Reading a minibinder's interface with diguanylate cyclase

An isoleucine sits on one of the target's helices, a greasy side chain with glutamines close by, and the starting binder gathers aromatic rings around it. The target is a diguanylate cyclase, or possibly one domain of it, and the binder is a 63-residue minibinder. Every structure here is computed and every verdict on binding is deduced from those models, with nothing measured at the bench.

Target sequence: MNHIEHFKIMALYNQRMNCQLVTAAKTLNNSQLIEDKGAFFGSILGTFNHLIIGDMIWLLRFAKHSNRYQALIQLSELPYPTSLDDILYDQLEPLIKVRKQLDQAILDWVKYEAQEADFHRTLTYSNTKSEVSEREFSELVSHMFNHQTHHRGQVSTLFSQLGVDIGSTDYLLDIPDEKSAG

Starting binder sequence: MARRRLPPIFDFSDEGYSPEEREYRRRLRRELLEQFSTPEGRRQLRRFFGSEEDADEYLEKLR

Computed backbone of the complex, before any changes:
Amino acid sequence: MNHIEHFKIMALYNQRMNCQLVTAAKTLNNSQLIEDKGAFFGSILGTFNHLIIGDMIWLLRFAKHSNRYQALIQLSELPYPTSLDDILYDQLEPLIKVRKQLDQAILDWVKYEAQEADFHRTLTYSNTKSEVSEREFSELVSHMFNHQTHHRGQVSTLFSQLGVDIGSTDYLLDIPDEKSAG
Amino acid sequence: MARRRLPPIFDFSDEGYSPEEREYRRRLRRELLEQFSTPEGRRQLRRFFGSEEDADEYLEKLR
């Protein structure tokens, strides 16, 4: 499986999981969304904001890897975070709209713009301390998806504590079943 | 790829893309031009590049 095929599956898993989580969030009142439950980013809303922040930071770094990544540079229209724990969206409906926009941009980028050769070279970027790093682009894309899954794990615990079923979290469901190819 | 001799970073060639991918890219290019030609879009682009000169060059080449 080449990187394009693999990242298409990861992008679909990411979109499904985010859809399941925001659907579950619609069943909560604002008090439940903002309550500090002791999670790393405090609340459900805080963790959702961090997921968006992580994607904004990485996707705009990826946009510099190739000028062909137009779906990613388009995300510059969105507010940029001032810190990793910023609250960019304090209302659920605008947050959901942006989450869906990000997930669609990731899918479109992988489906229509990324080329396999792009994943066989490095990306240079600076962190918040102005330290420069140069790493394999494919590993940085893997890091973004891993970061999403990590923090979704944190927020899924908060939903469980509220007794809310978010549905299946299995990555397996997005892996094609080659024996059932019908 | 540290290609200091490569063409400008704003290469919009269709090499290596299928017809469906090329159609998507052409439509999105028009959307970007519309977005970045507004005063707000210009500010977004300047913030992205960290340079007014690079933002202006990108927008010029996007046409």
């Amino acid at each position: 499986m080449n990187h394009i095929e693999h990242f298409k599956i990861m992008a679909l898993y990411n979109q499904r999981m985010n859809c399941q989580l925001v659907t579950a969030a619609k069943t909560l009142n604002n008090s439940q969304l903002i309550e500090d439950k002791g999670a790393f980013f405090g609340s459900i809303l805080g963790t959702f904001n961090h997921l968006i922040i992580g994607d904004m930071i990485w996707l705009l770094r990826f946009a510099k890897h190739s000028n062909r990544y137009q779906a990613l540079i388009q995300l510059s229209e969105l507010p940029y975070p001032t810190s990793l724990d910023d609250i960019l969206y304090d209302q659920l409906e605008p947050l959901i709209k942006v989450r869906k926009q990000l997930d669609q941009a990731i899918l479109d980028w992988v489906k229509y713009e990324a080329q396999e050769a792009d994943f066989h070279r490095t990306l240079t970027y600076s962190n918040t301390k102005s330290e420069v790093s140069e790493r394999e682009f494919s590993e940085l894309v893997s890091h973004m998806f891993n970061h999403q899954t990590h923090h979704r794990g944190q927020v899924s615990t908060l939903f469980s504590q509220l007794g809310v079923d978010i549905g299946s979290t299995d990555y397996l469901l997005d892996i094609p079943d080659e024996k059932s190819a019908g | 790829m540290a290609r200091r001799r490569l063409p400008p970073i704003f290469d919009f060639s269709d090499e290596g893309y299928s017809p469906e991918e090329r159609e998507y890219r052409r439509r999105l290019r028009r959307e970007l031009l519309e977005q970045f030609s507004t005063p707000e879009g210009r500010r977004q682009l300047r913030r992205f590049f960290g340079s007014e000169e690079d933002a202006d060059e990108y927008l010029e080449k996007l046409r």

That isoleucine is the target's Ile73. The binder meets it with Phe36 from helix 1, Phe48 and Phe49 from helix 2, and Tyr58 from helix 3. Helix 1 also runs past the target's Gln74, Gln70 and Tyr112, while the loop before it reaches the target's Asn67, Arg68 and Gln115. Each round makes one or more replacements in the template, the best design up to that point, and is judged against it.

Briefly, what does R47I do to binding? Prediction: it impairs it severely.

The binder's Arg47, in helix 2, lies against the target's Tyr80. Isoleucine finds no lasting partner, and the binder's Gln44 also leaves the target's Ser76. A long, positively charged side chain can stretch along an aromatic ring, and a short branched one probably cannot reach it. The template keeps arginine.

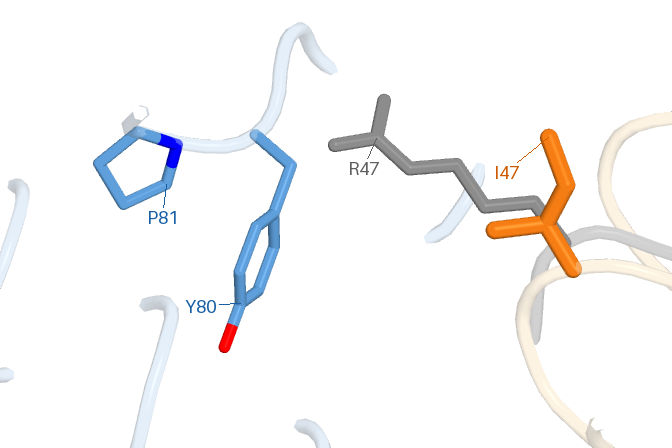
R47I beside the target's Tyr80 and Pro81, with the old side chain gray, the new one orange and target residues blue. In every panel, a dashed line is a polar contact in that particular model; the discussion ignores those that don't recur across predictions.

Does Q44N raise, lower or preserve binding to the target? Prediction: it lowers it.

The binder's Gln44, also in helix 2, rests against the target's Ser76 and Glu77, and asparagine touches the same residues. Elsewhere the binder's Arg25 moves away from the target's Arg68, which should if anything relieve repulsion. The contacts therefore do not explain the loss, though an amide one carbon shorter may fit less snugly. Glutamine stays.

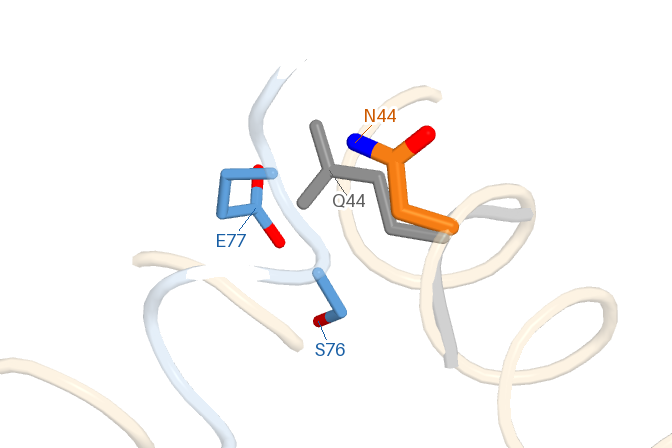
Q44N with the target's Ser76 and Glu77.

Is the effect of L32G on affinity positive, negative or null? Prediction: positive.

The binder's Leu32, in helix 1, leans on the target's Gln70 and Gln74, whereas glycine only grazes Gln74. Yet its neighbours gain: the backbone of Leu28 forms a hydrogen bond to Gln74, and Gln35 settles against that same target residue. Farther off, the binder's Glu20 gains a hydrogen bond to the target's Tyr112. In exchange, the binder gives up the backbone bond from Asp11 to the target's Asn67 and the contact of Leu28 with the target's Ala71.

Glycine usually destabilises a helix, but here removing bulk plausibly lets the helix seat better against a polar surface. L32G enters the template.

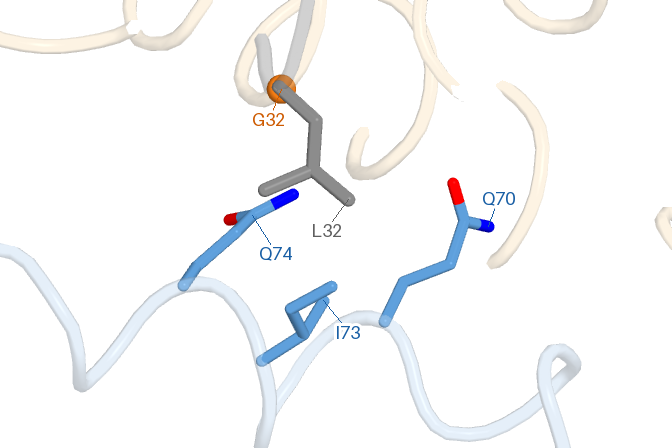
L32G with the target's Gln70, Ile73 and Gln74.

Does the Y58M variant bind the target more tightly than the template? Prediction: no, binding is far weaker.

The binder's Tyr58 is helix 3's contribution to the cluster around the target's Ile73. With methionine, the complex cannot be modelled reliably, so there are no new contacts to read. A broad, rigid ring may both cover the isoleucine and brace the binder's helices in a way that a flexible chain cannot. Tyrosine remains.

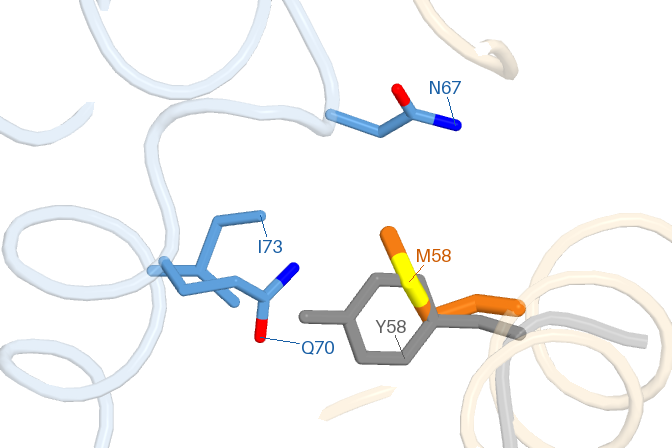
Y58M with the target's Asn67, Gln70 and Ile73.

Could F12A+E21P cost the binder some of its grip? Prediction: yes, the grip loosens greatly.

In the template, the binder's loop residue Phe12 lies against the target's Gln70, and Glu21 in helix 1 against the target's Tyr112. Alanine loses the former contact and proline hardly keeps the latter. The binder changes position, so that its Ser18 and Pro19 meet the target's Lys111 and Tyr112, while its Phe10 leaves the target's Asn67 and its Tyr17 loses contact with Arg68 and a hydrogen bond to Glu113 on the target. Either the missing ring or a proline distorting the helix could be responsible, and neither replacement is kept.

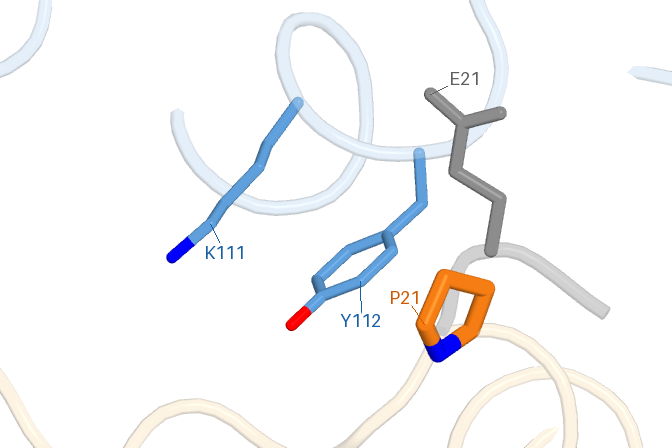
E21P with the target's Lys111 and Tyr112.

In short, how does F12Y affect binding? Prediction: it impairs it greatly.

Only a hydroxyl is added, but the binder's ring now meets the target's Asn67 instead of Gln70. The binder's Arg25 loses its backbone hydrogen bond to Gln70, and its Gln44 leaves the target's Ser76. New contacts from the binder's Ile9 to the target's Arg121, and from Leu28 to the target's Ala71 and Gln74, do not compensate. Both alanine and tyrosine abandon Gln70, which suggests that this spot suits a plain, nonpolar ring. Phe12 stays.

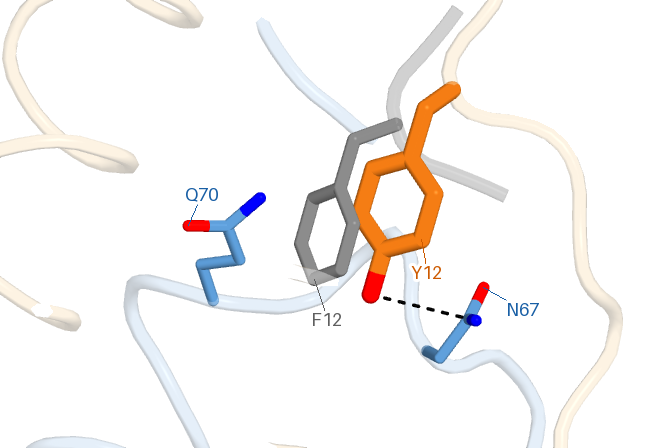
F12Y with the target's Asn67 and Gln70.

Will I9V+F10S raise, lower or preserve binding? Prediction: they roughly preserve it.

Both positions lie in the binder's loop, where Ile9 makes a backbone hydrogen bond to the target's Asn67 and Phe10 rests against it. Neither valine nor serine holds a consistent contact. These contacts at the edge of the site apparently contribute little, even though one involves a large ring. With no gain, the template is unchanged.

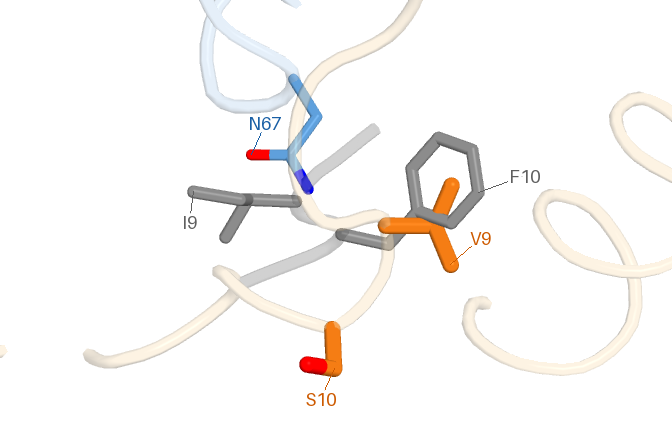
I9V+F10S near the target's Asn67, with the old binder superimposed on the new pose.

Is the effect of Q44R+Y58R on affinity positive, negative or null? Prediction: strongly negative.

The template's Gln44 touches the target's Ser76 and Glu77, and its Tyr58 touches the target's Ile73. The variant yields no trustworthy placement on the target. Arginine at 44 might seem a natural partner for Glu77, but it cannot be judged separately here. Removing the ring at 58 was already very costly by itself, and a charge is a poor match for isoleucine, so that replacement could be enough to explain the result. Both are discarded.

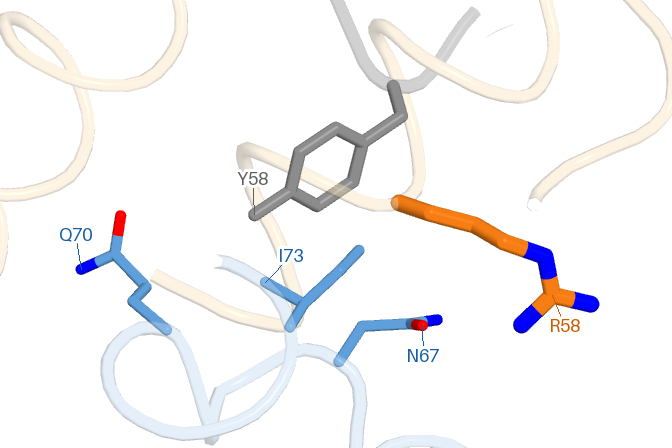
Y58R with the target's Asn67, Gln70 and Ile73, the variant overlaid on the earlier design's pose.

Does the R25K variant hold the target more tightly than the template? Prediction: no, it binds much more weakly.

The binder's Arg25, in helix 1, makes a backbone hydrogen bond to the target's Gln70 and sits near the like-charged Arg68 of the target. Lysine keeps the charge but no stable contact, and the binder's Tyr17 comes away from the target's Arg68 and Glu113. Salt bridges appear from the binder's Glu20 and Arg27 to the target's Lys111 and Asp108, respectively, along with a hydrogen bond from the binder's Tyr24 to Glu113, but they do not rescue it. Arginine's flat, hydrogen-bonding tip may help organise this region in a way that charge alone cannot. Arg25 is retained.

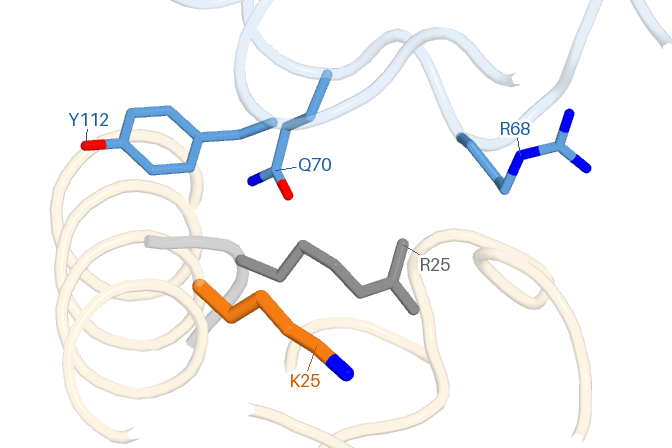
R25K with the target's Arg68, Gln70 and Tyr112.

Might Q35M cost the binder some of its hold on the target? Prediction: yes, the hold loosens.

The binder's Gln35, in helix 1, lies against the target's Gln74 and donates a hydrogen bond to its backbone. Methionine still touches Gln74 and also reaches the target's Glu77, but it has no amide to make that bond. Meanwhile the binder's Phe48 takes over from Gln44 at the target's Ser76. The lost hydrogen bond is the likeliest cause, and glutamine stays.

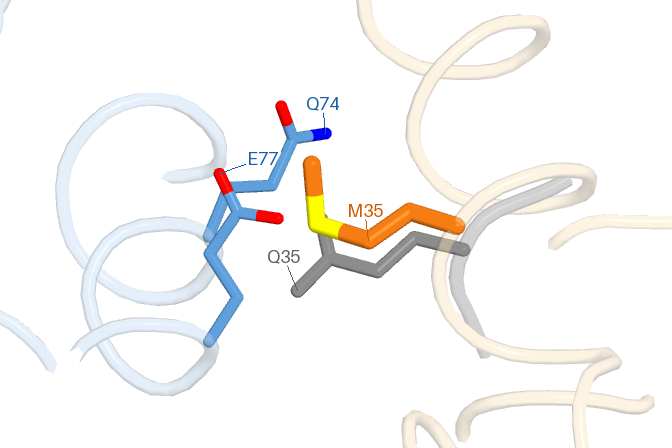
Q35M with the target's Gln74 and Glu77.

Briefly, what happens to binding with F48M? Prediction: it is impaired.

The binder's Phe48, in helix 2, spans the target's Leu60, Ala63, Lys64 and Ile73. Methionine keeps Ala63, Ile73 and the backbone hydrogen bond to Lys64, but no longer rests against Leu60 or Lys64. Being hydrophobic seems insufficient, since this patch apparently needs the width of a ring. The template keeps Phe48.

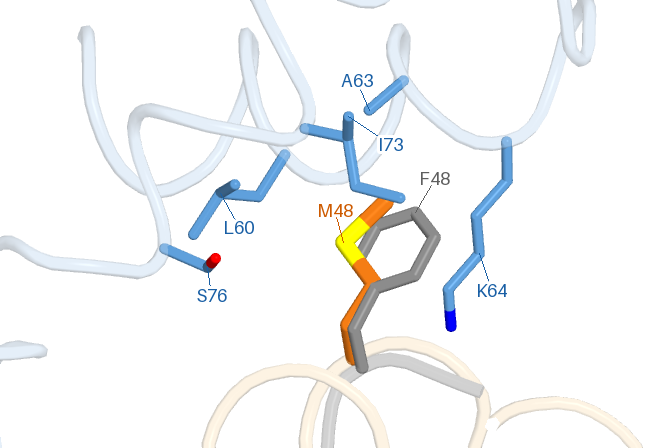
F48M with the target's Leu60, Ala63, Lys64, Ile73 and Ser76.

Does Y17L raise binding, lower it or preserve it? Prediction: it preserves it, more or less.

The binder's loop residue Tyr17 touches the target's Arg68, Glu113 and Gln115 and hydrogen-bonds to the backbone of Glu113. Leucine maintains none of this, and the bond from the binder's Arg25 to the target's Gln70 goes too. However, the binder's Tyr24 gains a hydrogen bond to Glu113, while its Ile9 and Leu28 meet the target's Asn67 and Ala71, perhaps making up the difference. Losing the Tyr17 contacts or the Arg25 bond is therefore unlikely to be the whole explanation for earlier declines. The template does not change.

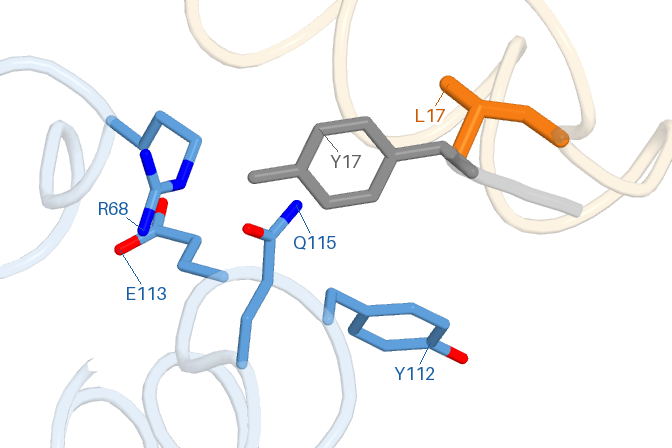
Y17L with the target's Arg68, Tyr112, Glu113 and Gln115.

Is the effect of F49V on affinity positive, negative or null? Prediction: negative, by a wide margin.

The binder's Phe49, in helix 2, presses against the target's Ile73. Valine falls short of it, the binder's Leu45 loses Ile73 as well, and its Arg25 loses the bond to the target's Gln70. A smaller side chain probably leaves a gap that unsettles the surrounding cluster. Phe49 stays.

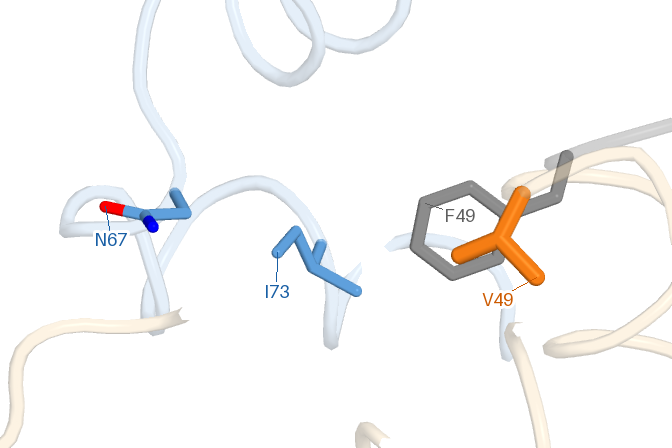
F49V with the target's Asn67 and Ile73.

Does the I9A+R47E variant bind more tightly than the template? Prediction: no, binding is far weaker.

The binder's Ile9 has its backbone bond to the target's Asn67, while its Arg47 has no persistent target contact in this template. The variant cannot be placed with confidence. Position 9 tolerated valine, whereas position 47 fared badly with isoleucine, so suspicion falls on R47E, though the pair cannot be separated. If so, the contact with the target's Tyr80 is not the full story, and arginine may matter for its charge or for the binder's own fold. Neither replacement is adopted.

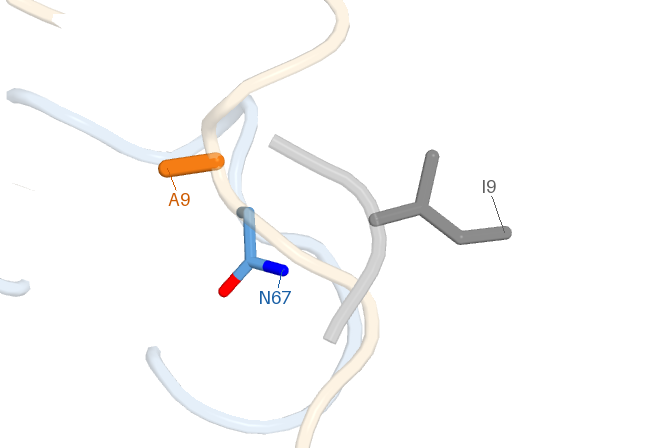
I9A near the target's Asn67, with the variant overlaid on the earlier design's pose.

Could E21Q+E31Q cost the binder some of its grip? Prediction: no, the grip tightens.

Both replacements turn an acid in helix 1 into an amide of the same size. The binder's Gln21 keeps glutamate's contact with the target's Tyr112 and adds a hydrogen bond to the backbone of the target's Lys111. The binder's Gln31 hydrogen-bonds to the target's Gln74, which glutamate only brushed. An amide can donate hydrogen bonds as a charged carboxylate cannot, which may explain the gain, though neither replacement can be credited alone. Both enter the template.

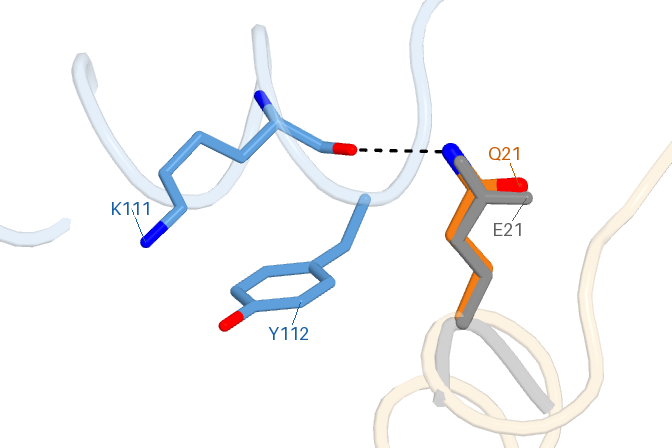
E21Q with the target's Lys111 and Tyr112.

What does E15R+L62H do to binding? Prediction: it impairs it.

The binder's loop residue 15 makes a backbone hydrogen bond to the target's Gln115 as either glutamate or arginine. Its residue 62, in helix 3, only skims the target's Gln70 as either leucine or histidine. The contacts leave the loss unexplained, and the reversed charge or poorer packing within the binder are only possibilities. Both replacements are dropped.

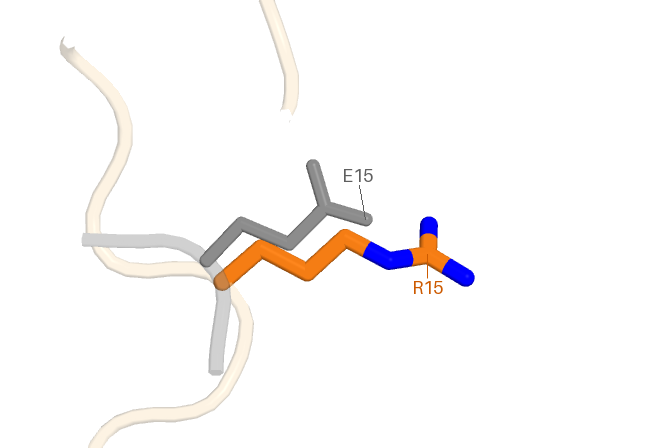
E15R, with no target residue near enough to be drawn.

The best design overall thus carries L32G+E21Q+E31Q. It is predicted to bind far better than the starting binder, and its interface is modelled with confidence.

Final binder sequence: MARRRLPPIFDFSDEGYSPEQREYRRRLRRQGLEQFSTPEGRRQLRRFFGSEEDADEYLEKLR

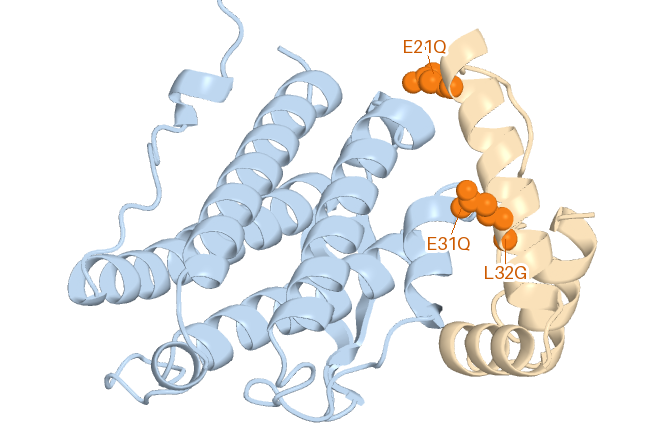
The final complex, with the target pale blue, the binder pale orange and side chains that differ from the start shown as orange spheres.

What, then, does this target want from a binder? The predictions favor large aromatic side chains around the target's Ile73: Phe49, Tyr58 and Phe48, the last also covering the target's Leu60 and Lys64. The binder's Phe36 and Leu45 complete that cluster, but their importance is untested. Along helix 1, the models favor glycine at 32 and amides that can hydrogen-bond to the target, with Gln35 at the target's Gln74 and, as a pair, Gln31 at Gln74 and Gln21 at the target's Lys111 backbone.

They also favor keeping the binder's Phe12, Arg25, Gln44 and Arg47, while its positions 9, 10 and 17 appear more forgiving. They count against thinning the aromatic cluster, leaving leucine's bulk at 32 or trading the amide at 35 for a greasy side chain. Even swaps that look conservative, such as F12Y, R25K and Q44N, are predicted to weaken binding here.